The binder, an antibody Fv, covers a largely acidic surface of the bacterial glycine cleavage system H protein, where glutamates and aspartates on loops and helices lie among a few leucines and a tyrosine.

Target sequence: MSLVMNKFYYTEEHEWLKVEEGNIAVVGITDHAQDSLGDIVFLEMPKEGEDFTQGDEIGVIESVKTVSNLYIPVSGSIIEVNSDVVEDPAFVNSSPYDEGWLVRIEMTEPSELEDLLSADDYTELISKEE

Starting binder: VH: QVQLQESGPGLVKPSETLSLTCTVSGFPVNLLLKHWVRQAPGKGLEWLGVIRRSGRTKYNTPFTSRLTISVDTSKNQFSLKLSSVTAADTAVYYCARGPFGSLEHWGQGTLVTVSS VL: EIVLTQSPDFQSVTPKEKVTITCRASQSVGTQLHWYQQKPDQSPKLLIKHASTLQSGIPSRFSGSGSGTDFTLTINSLEAEDAATYYCQQFRGYVSTFGQGTKLEIK

Folding the sequences together gives this model.
Amino acid sequence: MSLVMNKFYYTEEHEWLKVEEGNIAVVGITDHAQDSLGDIVFLEMPKEGEDFTQGDEIGVIESVKTVSNLYIPVSGSIIEVNSDVVEDPAFVNSSPYDEGWLVRIEMTEPSELEDLLSADDYTELISKEE
Amino acid sequence: QVQLQESGPGLVKPSETLSLTCTVSGFPVNLLLKHWVRQAPGKGLEWLGVIRRSGRTKYNTPFTSRLTISVDTSKNQFSLKLSSVTAADTAVYYCARGPFGSLEHWGQGTLVTVSS
Amino acid sequence: EIVLTQSPDFQSVTPKEKVTITCRASQSVGTQLHWYQQKPDQSPKLLIKHASTLQSGIPSRFSGSGSGTDFTLTINSLEAEDAATYYCQQFRGYVSTFGQGTKLEIK
Repeated sequence: MSLVMNKFYYTEEHEWLKVEEGNIAVVGITDHAQDSLGDIVFLEMPKEGEDFTQGDEIGVIESVKTVSNLYIPVSGSIIEVNSDVVEDPAFVNSSPYDEGWLVRIEMTEPSELEDLLSADDYTELISKEE
Repeated sequence: QVQLQESGPGLVKPSETLSLTCTVSGFPVNLLLKHWVRQAPGKGLEWLGVIRRSGRTKYNTPFTSRLTISVDTSKNQFSLKLSSVTAADTAVYYCARGPFGSLEHWGQGTLVTVSS
Repeated sequence: EIVLTQSPDFQSVTPKEKVTITCRASQSVGTQLHWYQQKPDQSPKLLIKHASTLQSGIPSRFSGSGSGTDFTLTINSLEAEDAATYYCQQFRGYVSTFGQGTKLEIK
């Protein structure tokens, strides 16, 4: 059974988003996604300072089984990339919601959060995919 | 699996309102990003609009004054109304959905003819 | 409005040949460009999402590339069932447009 964090927002592509303060948010992939991917061996992340529109591809996650894209959940600017996971992608497998975070963004359209899934909605989504 | 099916009258008179319903099965309609697309006979695909999970809508510019997209969660349906139709609105109408607008699921399409 | 222009409008092709269809956007769409196949009297079918990601169940002879304004759909060894009309579609900011379509016929 996949872990789902109650205070996070989710996408249909299995990203999570946690709002920190103001318009700052942290993004990663869910426990369900890391389990489906298997051992993650390489991450291609965006550059700090890049601007993206909701749904843009911002990175690539490579596992021993497959390659998956990372999509930005809401429009924003990249303000930080987690250098620890770039150096050791296994953090995404072992700690997807904590140490395995991928990027921190400054949201440019915070109202887009209204379109994201709650934990309950996401739990329902992943249960129907199986 | 998510399935979509359009329904509504196949014949509409000029100046009246075209009204269609998309019935969703396999997933709660409120949790989907919901689109309408049409295709005039022999022509290409034309995006009409979307209703977001938040309930906000975005419409293709030529349709902003005539188009309404709405959701009925009790029936697991979303709907299209296009007012003041002319023969130019004759088309096959599709409902569709997918993450970030990559339309993975489409209804079968329903032909609506605008004729006196 | 972002206009998508496909090329060519029509192409008559021989089986087993490589086919290339292009889509040019009037302004950048990043990688939010999707490709569809439509056969007569059928709904469109998603082939490629986000410029280059092959949709589940689509044969590997289909591939996509590009970003920004210039995109390509490639069929590496055309089969008879690939005769269809192909569309590109962008979706940025919850507003979408389709290209005008490219019809492929088998010689």

HC and LC mark the binder's heavy and light chains, and numbering is sequential along each chain. All structures and binding outcomes here are computed predictions rather than laboratory measurements.

How do HC R53Y, HC R56Y, HC P99N and LC R92Y together look for binding? Poor: predicted binding deteriorates sharply, so the starting design stays.

At the start, HC R53, HC R56 and LC R92 form salt bridges with target D121, E114 and D56 respectively, while HC P99 rests against target E12 and E13. The mutant cannot be placed reliably on the target. Removing three positive charges opposite an acidic surface is a plausible cause, though no single replacement can be blamed.

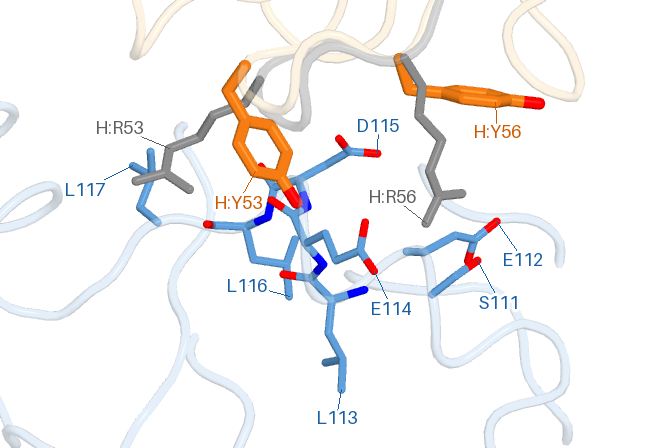
HC R53Y and HC R56Y are overlaid on the earlier pose, with old side chains gray, new ones orange and target residues, including E114, D115 and L117, blue. These views use one predicted model apiece and draw its polar contacts as dashes; only those that persist from model to model count as bonds in the text.

Would combining HC G26D, HC F27A, HC F100Y and LC R92N damage the interface? Yes, binding is expected to suffer badly, and the set is dropped.

In CDR-H1, HC G26 grazes target K128, and HC F27 lies against target L125 and K128. HC F100, in CDR-H3, covers target T11, E13, G55 and Y71. The new contacts are uncertain, but alanine cannot fill a ring's space, and asparagine cannot keep the LC R92 salt bridge.

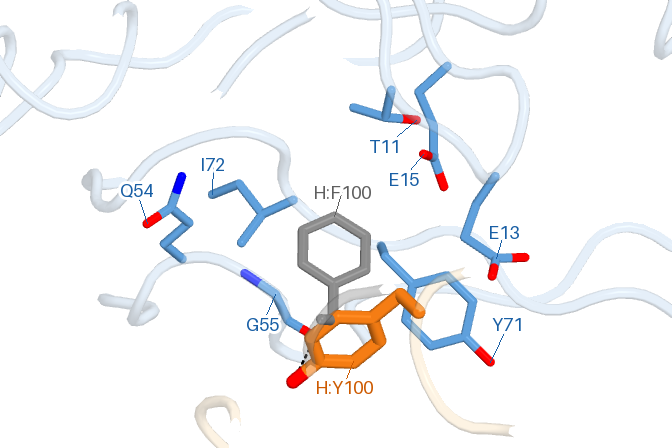
HC F100Y is shown with target T11, E13, G55 and Y71.

How would you rate HC N30R, HC R52G, LC Q32N and LC V95I as a modification? Beneficial, by prediction: this becomes the best design so far.

HC N30 has no stable partner, whereas arginine reaches from CDR-H1 to form salt bridges with target D121 and E124. That may outweigh the bridge to target D115 given up by HC R52G. LC N32 keeps only the hydrogen bond to target D56, and LC position 95 stays unengaged. Meanwhile, HC R53 moves its salt bridge from target D121 to E12 and gains backbone hydrogen bonds with target D115.

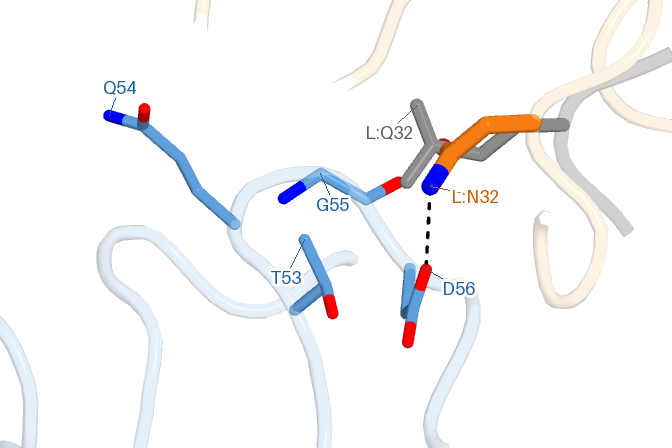
LC Q32N is shown with target Q54, G55 and D56.

Does pairing HC S54R with HC P99K sacrifice binding strength? Yes, predicted strength falls, and neither is kept.

HC S54, in CDR-H2, hydrogen bonds to target D115 through both side chain and backbone. Arginine trades these for a bond to the backbone of target L116. HC K99 touches target E12 but loses proline's contact with target E13. Positive charge alone, it seems, is not enough on this acidic surface.

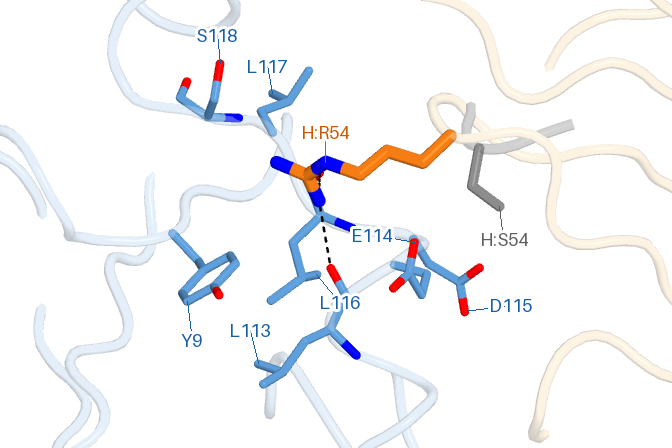
HC S54R is shown with target E114, D115 and L116.

Does the mutant with HC S54Q and HC R97I hold the target more tightly? Seemingly not; its modelled grip loosens greatly, and it is set aside.

No dependable bound structure emerges. Glutamine may be too long to reproduce serine's bonds to target D115, and isoleucine cannot replace the salt bridge from HC R97, in CDR-H3, to target E12.

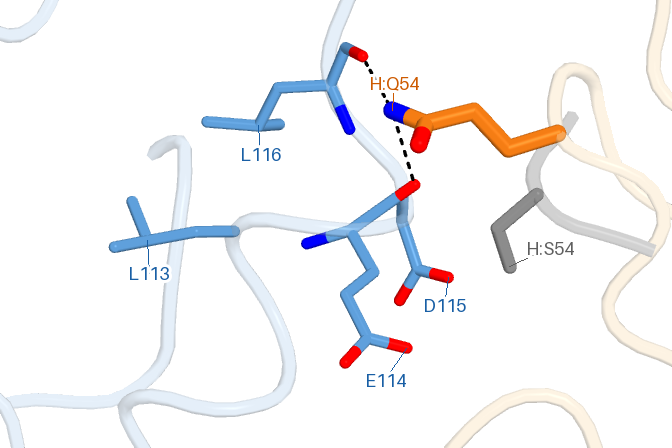
HC S54Q is shown beside target E114 and D115.

What is the outlook for binding with HC L31Y, HC R53Y, HC P99K and LC H50Y? Poor: predicted binding is far weaker, and none carries forward.

Beforehand, HC L31 leans on target D121 and E124, HC R53 links target E12, D115 and L117, HC P99 meets target E12 and E13, and LC H50 touches target Y71. Three new tyrosines might crowd these sites, but the mutant's position is too uncertain to tell.

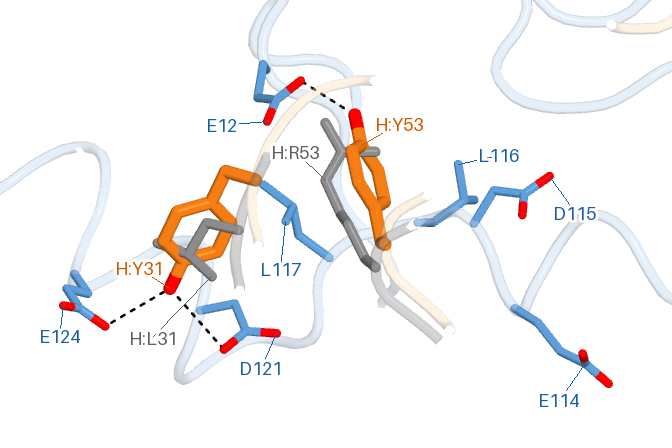
HC R53Y and HC L31Y are shown with target E12, D115, L117, D121 and E124.

Can you tell whether HC L31S, HC P99L, LC T53D and LC Y94F damage the interface? Yes, computed binding suffers heavily, so they are discarded.

LC T53 hydrogen bonds to target N69, and LC Y94 to target D115. With no trustworthy structure of the mutant complex, chemistry offers only suggestions: phenylalanine lacks tyrosine's hydroxyl, aspartate brings negative charge toward an acidic protein, serine offers less packing surface than leucine, and losing proline may loosen CDR-H3.

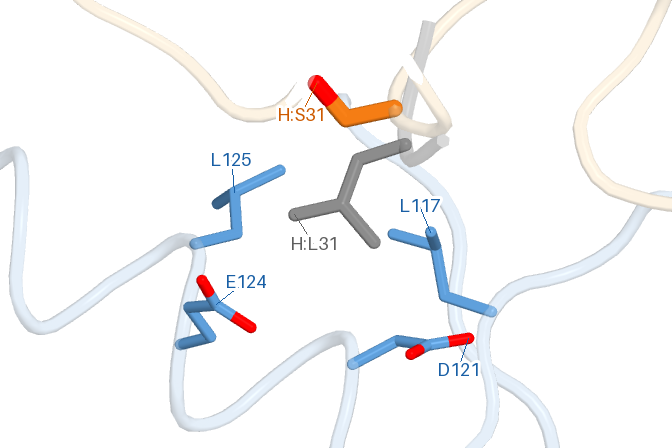
HC L31S is overlaid on the earlier pose near target D121 and E124.

How does HC F27Y with HC F100Q rate as a change? Very harmful, according to the prediction, so both phenylalanines stay.

HC Y27 keeps the contact with target K128 but loses target L125. Where HC F100 spans target T11, E13, Q54 and G55, glutamine reaches only G55. HC R53 and HC S54 also lose hydrogen bonds to target D115, suggesting that poorer packing unsettles CDR-H2 as well.

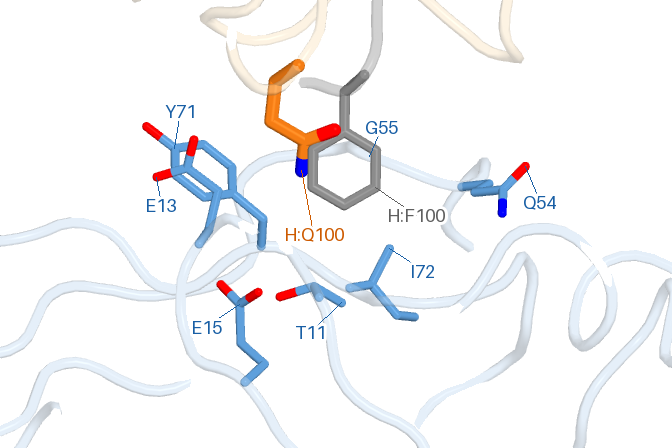
HC F100Q is shown with target T11, E13, Q54 and G55.

Do HC R56S, HC S102V, HC E104D and LC S52T cost binding strength? No, predicted strength improves, making this the best design so far.

By now HC R56 only brushes target S111 and D115, and serine likewise just skims target E114. HC E104 sits near the like charge of target E13, and the shorter aspartate draws back, which may ease repulsion. HC position 102 and LC position 52 make no lasting contact before or after, so any contribution from them is unexplained.

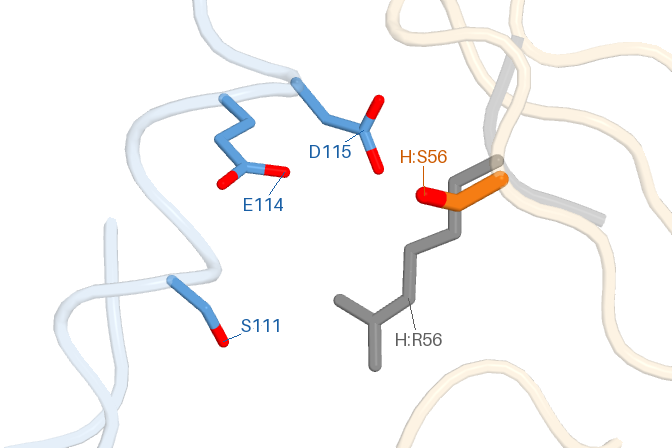
HC R56S is shown with target S111, E114 and D115.

Is the target held more tightly with HC S56E, HC F100Y, LC G93I and LC Y94F? Apparently not; the predicted grip loosens, and the mutant is dropped.

HC E56 puts a negative charge beside target E114, and LC F94 still touches target D115 but loses its hydrogen bond. HC Y100 gains a hydrogen bond to target E15 and exchanges contact with target T11 for Y71. LC I93 adds only a glancing touch on target E112. Repulsion and the lost bond may outweigh the gains.

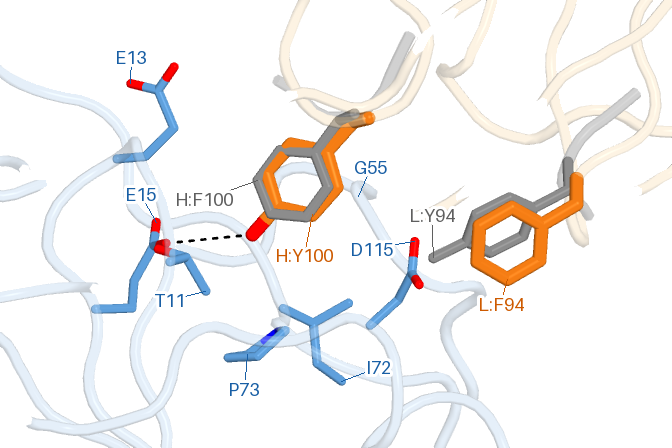
HC F100Y and LC Y94F are shown with target T11, E13, E15 and D115.

How does binding look with HC P28S, HC L33P, HC K34R and LC N32Q? Poor: it drops steeply in the prediction, and nothing is kept.

HC P28 rests on target E124 and K128, while HC L33 and HC K34 have no regular target partner. The mutant's placement is unresolved, but removing one proline and adding another could reshape CDR-H1. LC N32Q restores a glutamine that, like the asparagine, can bond to target D56, making it a less obvious suspect.

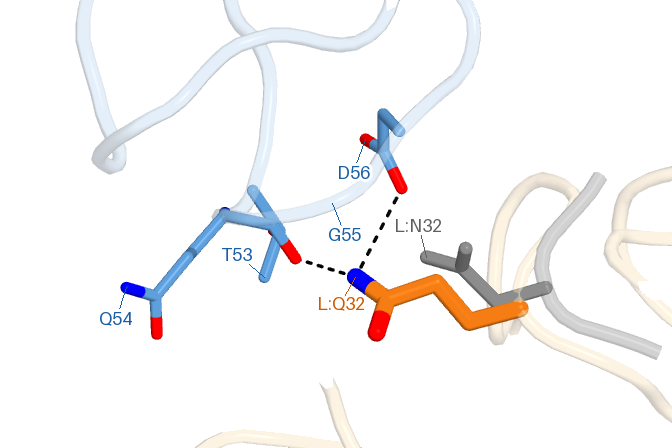
LC N32Q is shown beside target Q54, G55 and D56.

Would HC G52L, HC R53M, LC R92K and LC Y94D harm the interface? Yes, binding is predicted to suffer severely, and the set is rejected.

HC G52, HC R53 and LC Y94 all border target D115, while LC R92 hydrogen bonds to target T53. No reliable new contacts can be read. Methionine lacks the groups arginine uses to bond to the backbone of target D115 and L116, and LC D94 may repel target D115.

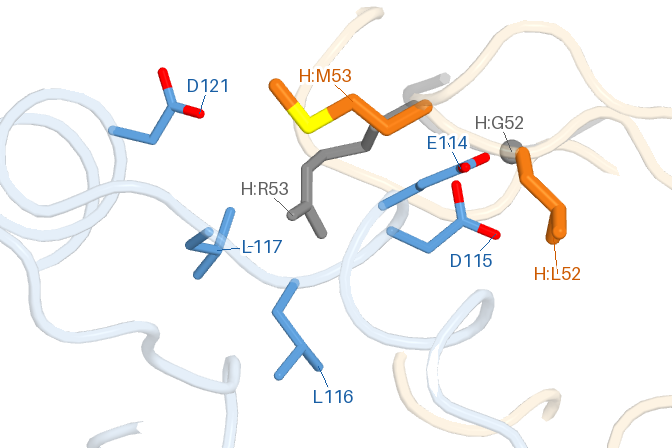
HC R53M and HC G52L are overlaid on the earlier pose near target D115, L116 and L117.

What rating do HC L31H, HC R53H, HC S54T and LC H50I earn together? Strongly harmful to computed binding, so none is adopted.

The replaced residues engage target E114 through L117, D121, E124 and Y71, and the mutant finds no convincing position. Histidine is shorter than arginine and mostly uncharged, while threonine adds a branch to serine, so the CDR-H2 hydrogen bonds may be disrupted.

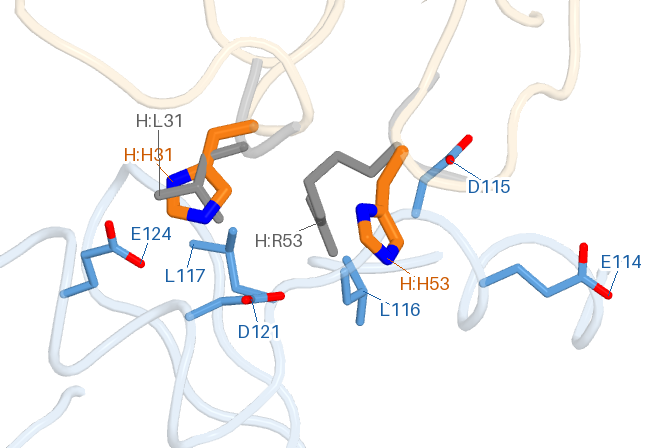
HC R53H and HC L31H are overlaid on the earlier pose near target D115, L117, D121 and E124.

Is binding strength sacrificed by HC L33E with LC G30S? No, modelled strength rises, and this becomes the best design so far.

HC position 33 makes no steady contact either way, and LC S30 adds only a faint touch on target D56. Elsewhere, HC S56 gains a hydrogen bond to target D115, and LC T31 shifts its bond from the backbone of target E57 to the side chain. LC T53 and LC R92 lose their hydrogen bonds. The benefit may be indirect; these contacts do not clearly explain it.

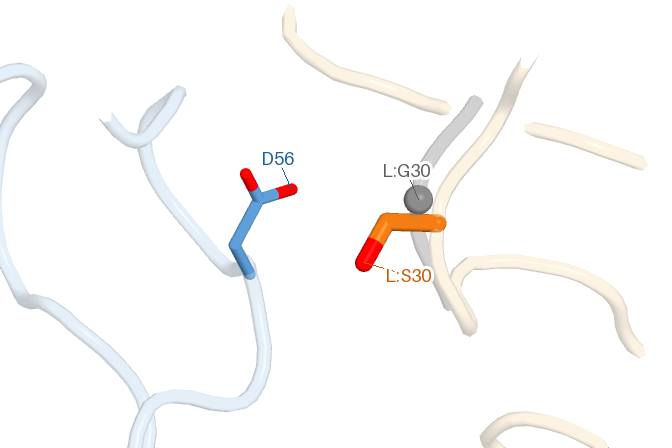
LC G30S is shown beside target D56.

Does the mutant carrying HC S54N and LC T31G grip more tightly? Seemingly not; its predicted hold weakens, and both are left out.

HC N54 keeps the backbone bond to target D115 but loses the one made by serine's hydroxyl, and LC G31 has no side chain to bond with target E57. HC S56 also releases target D115, which now lies near the like charge of HC E33. A restored bond from LC T53 to target N69 apparently does not compensate.

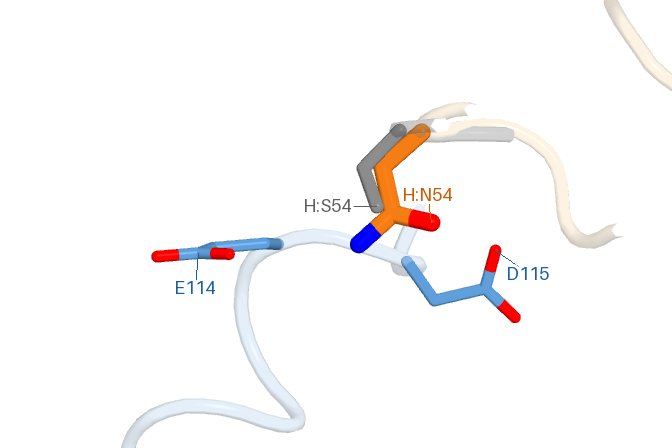
HC S54N is shown with target E114 and D115.

The overall best design carries HC N30R, L33E, R52G, R56S, S102V and E104D, with LC G30S, Q32N, S52T and V95I. It is predicted to bind far better than the start, with a confidently modelled interface.

Final binder: VH: QVQLQESGPGLVKPSETLSLTCTVSGFPVRLLEKHWVRQAPGKGLEWLGVIGRSGSTKYNTPFTSRLTISVDTSKNQFSLKLSSVTAADTAVYYCARGPFGVLDHWGQGTLVTVSS VL: EIVLTQSPDFQSVTPKEKVTITCRASQSVSTNLHWYQQKPDQSPKLLIKHATTLQSGIPSRFSGSGSGTDFTLTINSLEAEDAATYYCQQFRGYISTFGQGTKLEIK

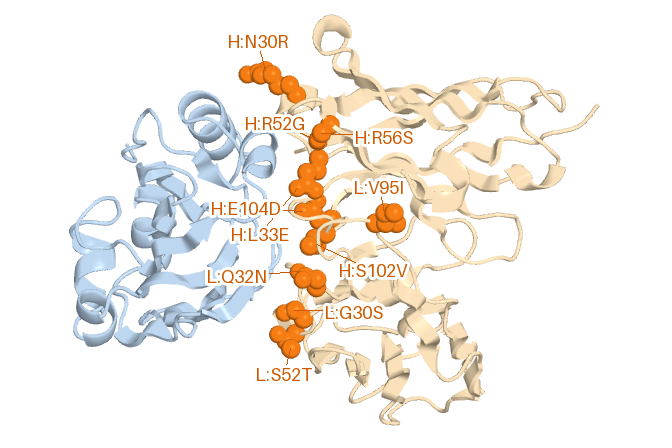
The whole final complex shows the target in pale blue, the binder in pale orange and side chains that differ from the start as orange spheres.

The predictions favor arginines that reach specific acids: HC R30 for target D121 and E124, HC R53 and HC R97 for target E12, and LC R92 for target D56. They favor small polar side chains for close hydrogen bonds: HC S54 and HC S56 with target D115, LC T31 with target E57, and LC N32 with target D56. Packing comes from nonpolar HC F27, P28 and L31 along the target's D121 to K128 stretch, HC P99 and F100 around target E13, and the LC H50 ring on target Y71.

Because every mutant combines replacements, these preferences remain inferences. Some arginines appear dispensable, as at HC positions 52 and 56, yet every mutant lacking HC R53 fares far worse. The predictions also argue against enlarging HC S54, replacing HC F27, L31, P99 or F100, and placing an acidic side chain directly against target E13, E114 or D115.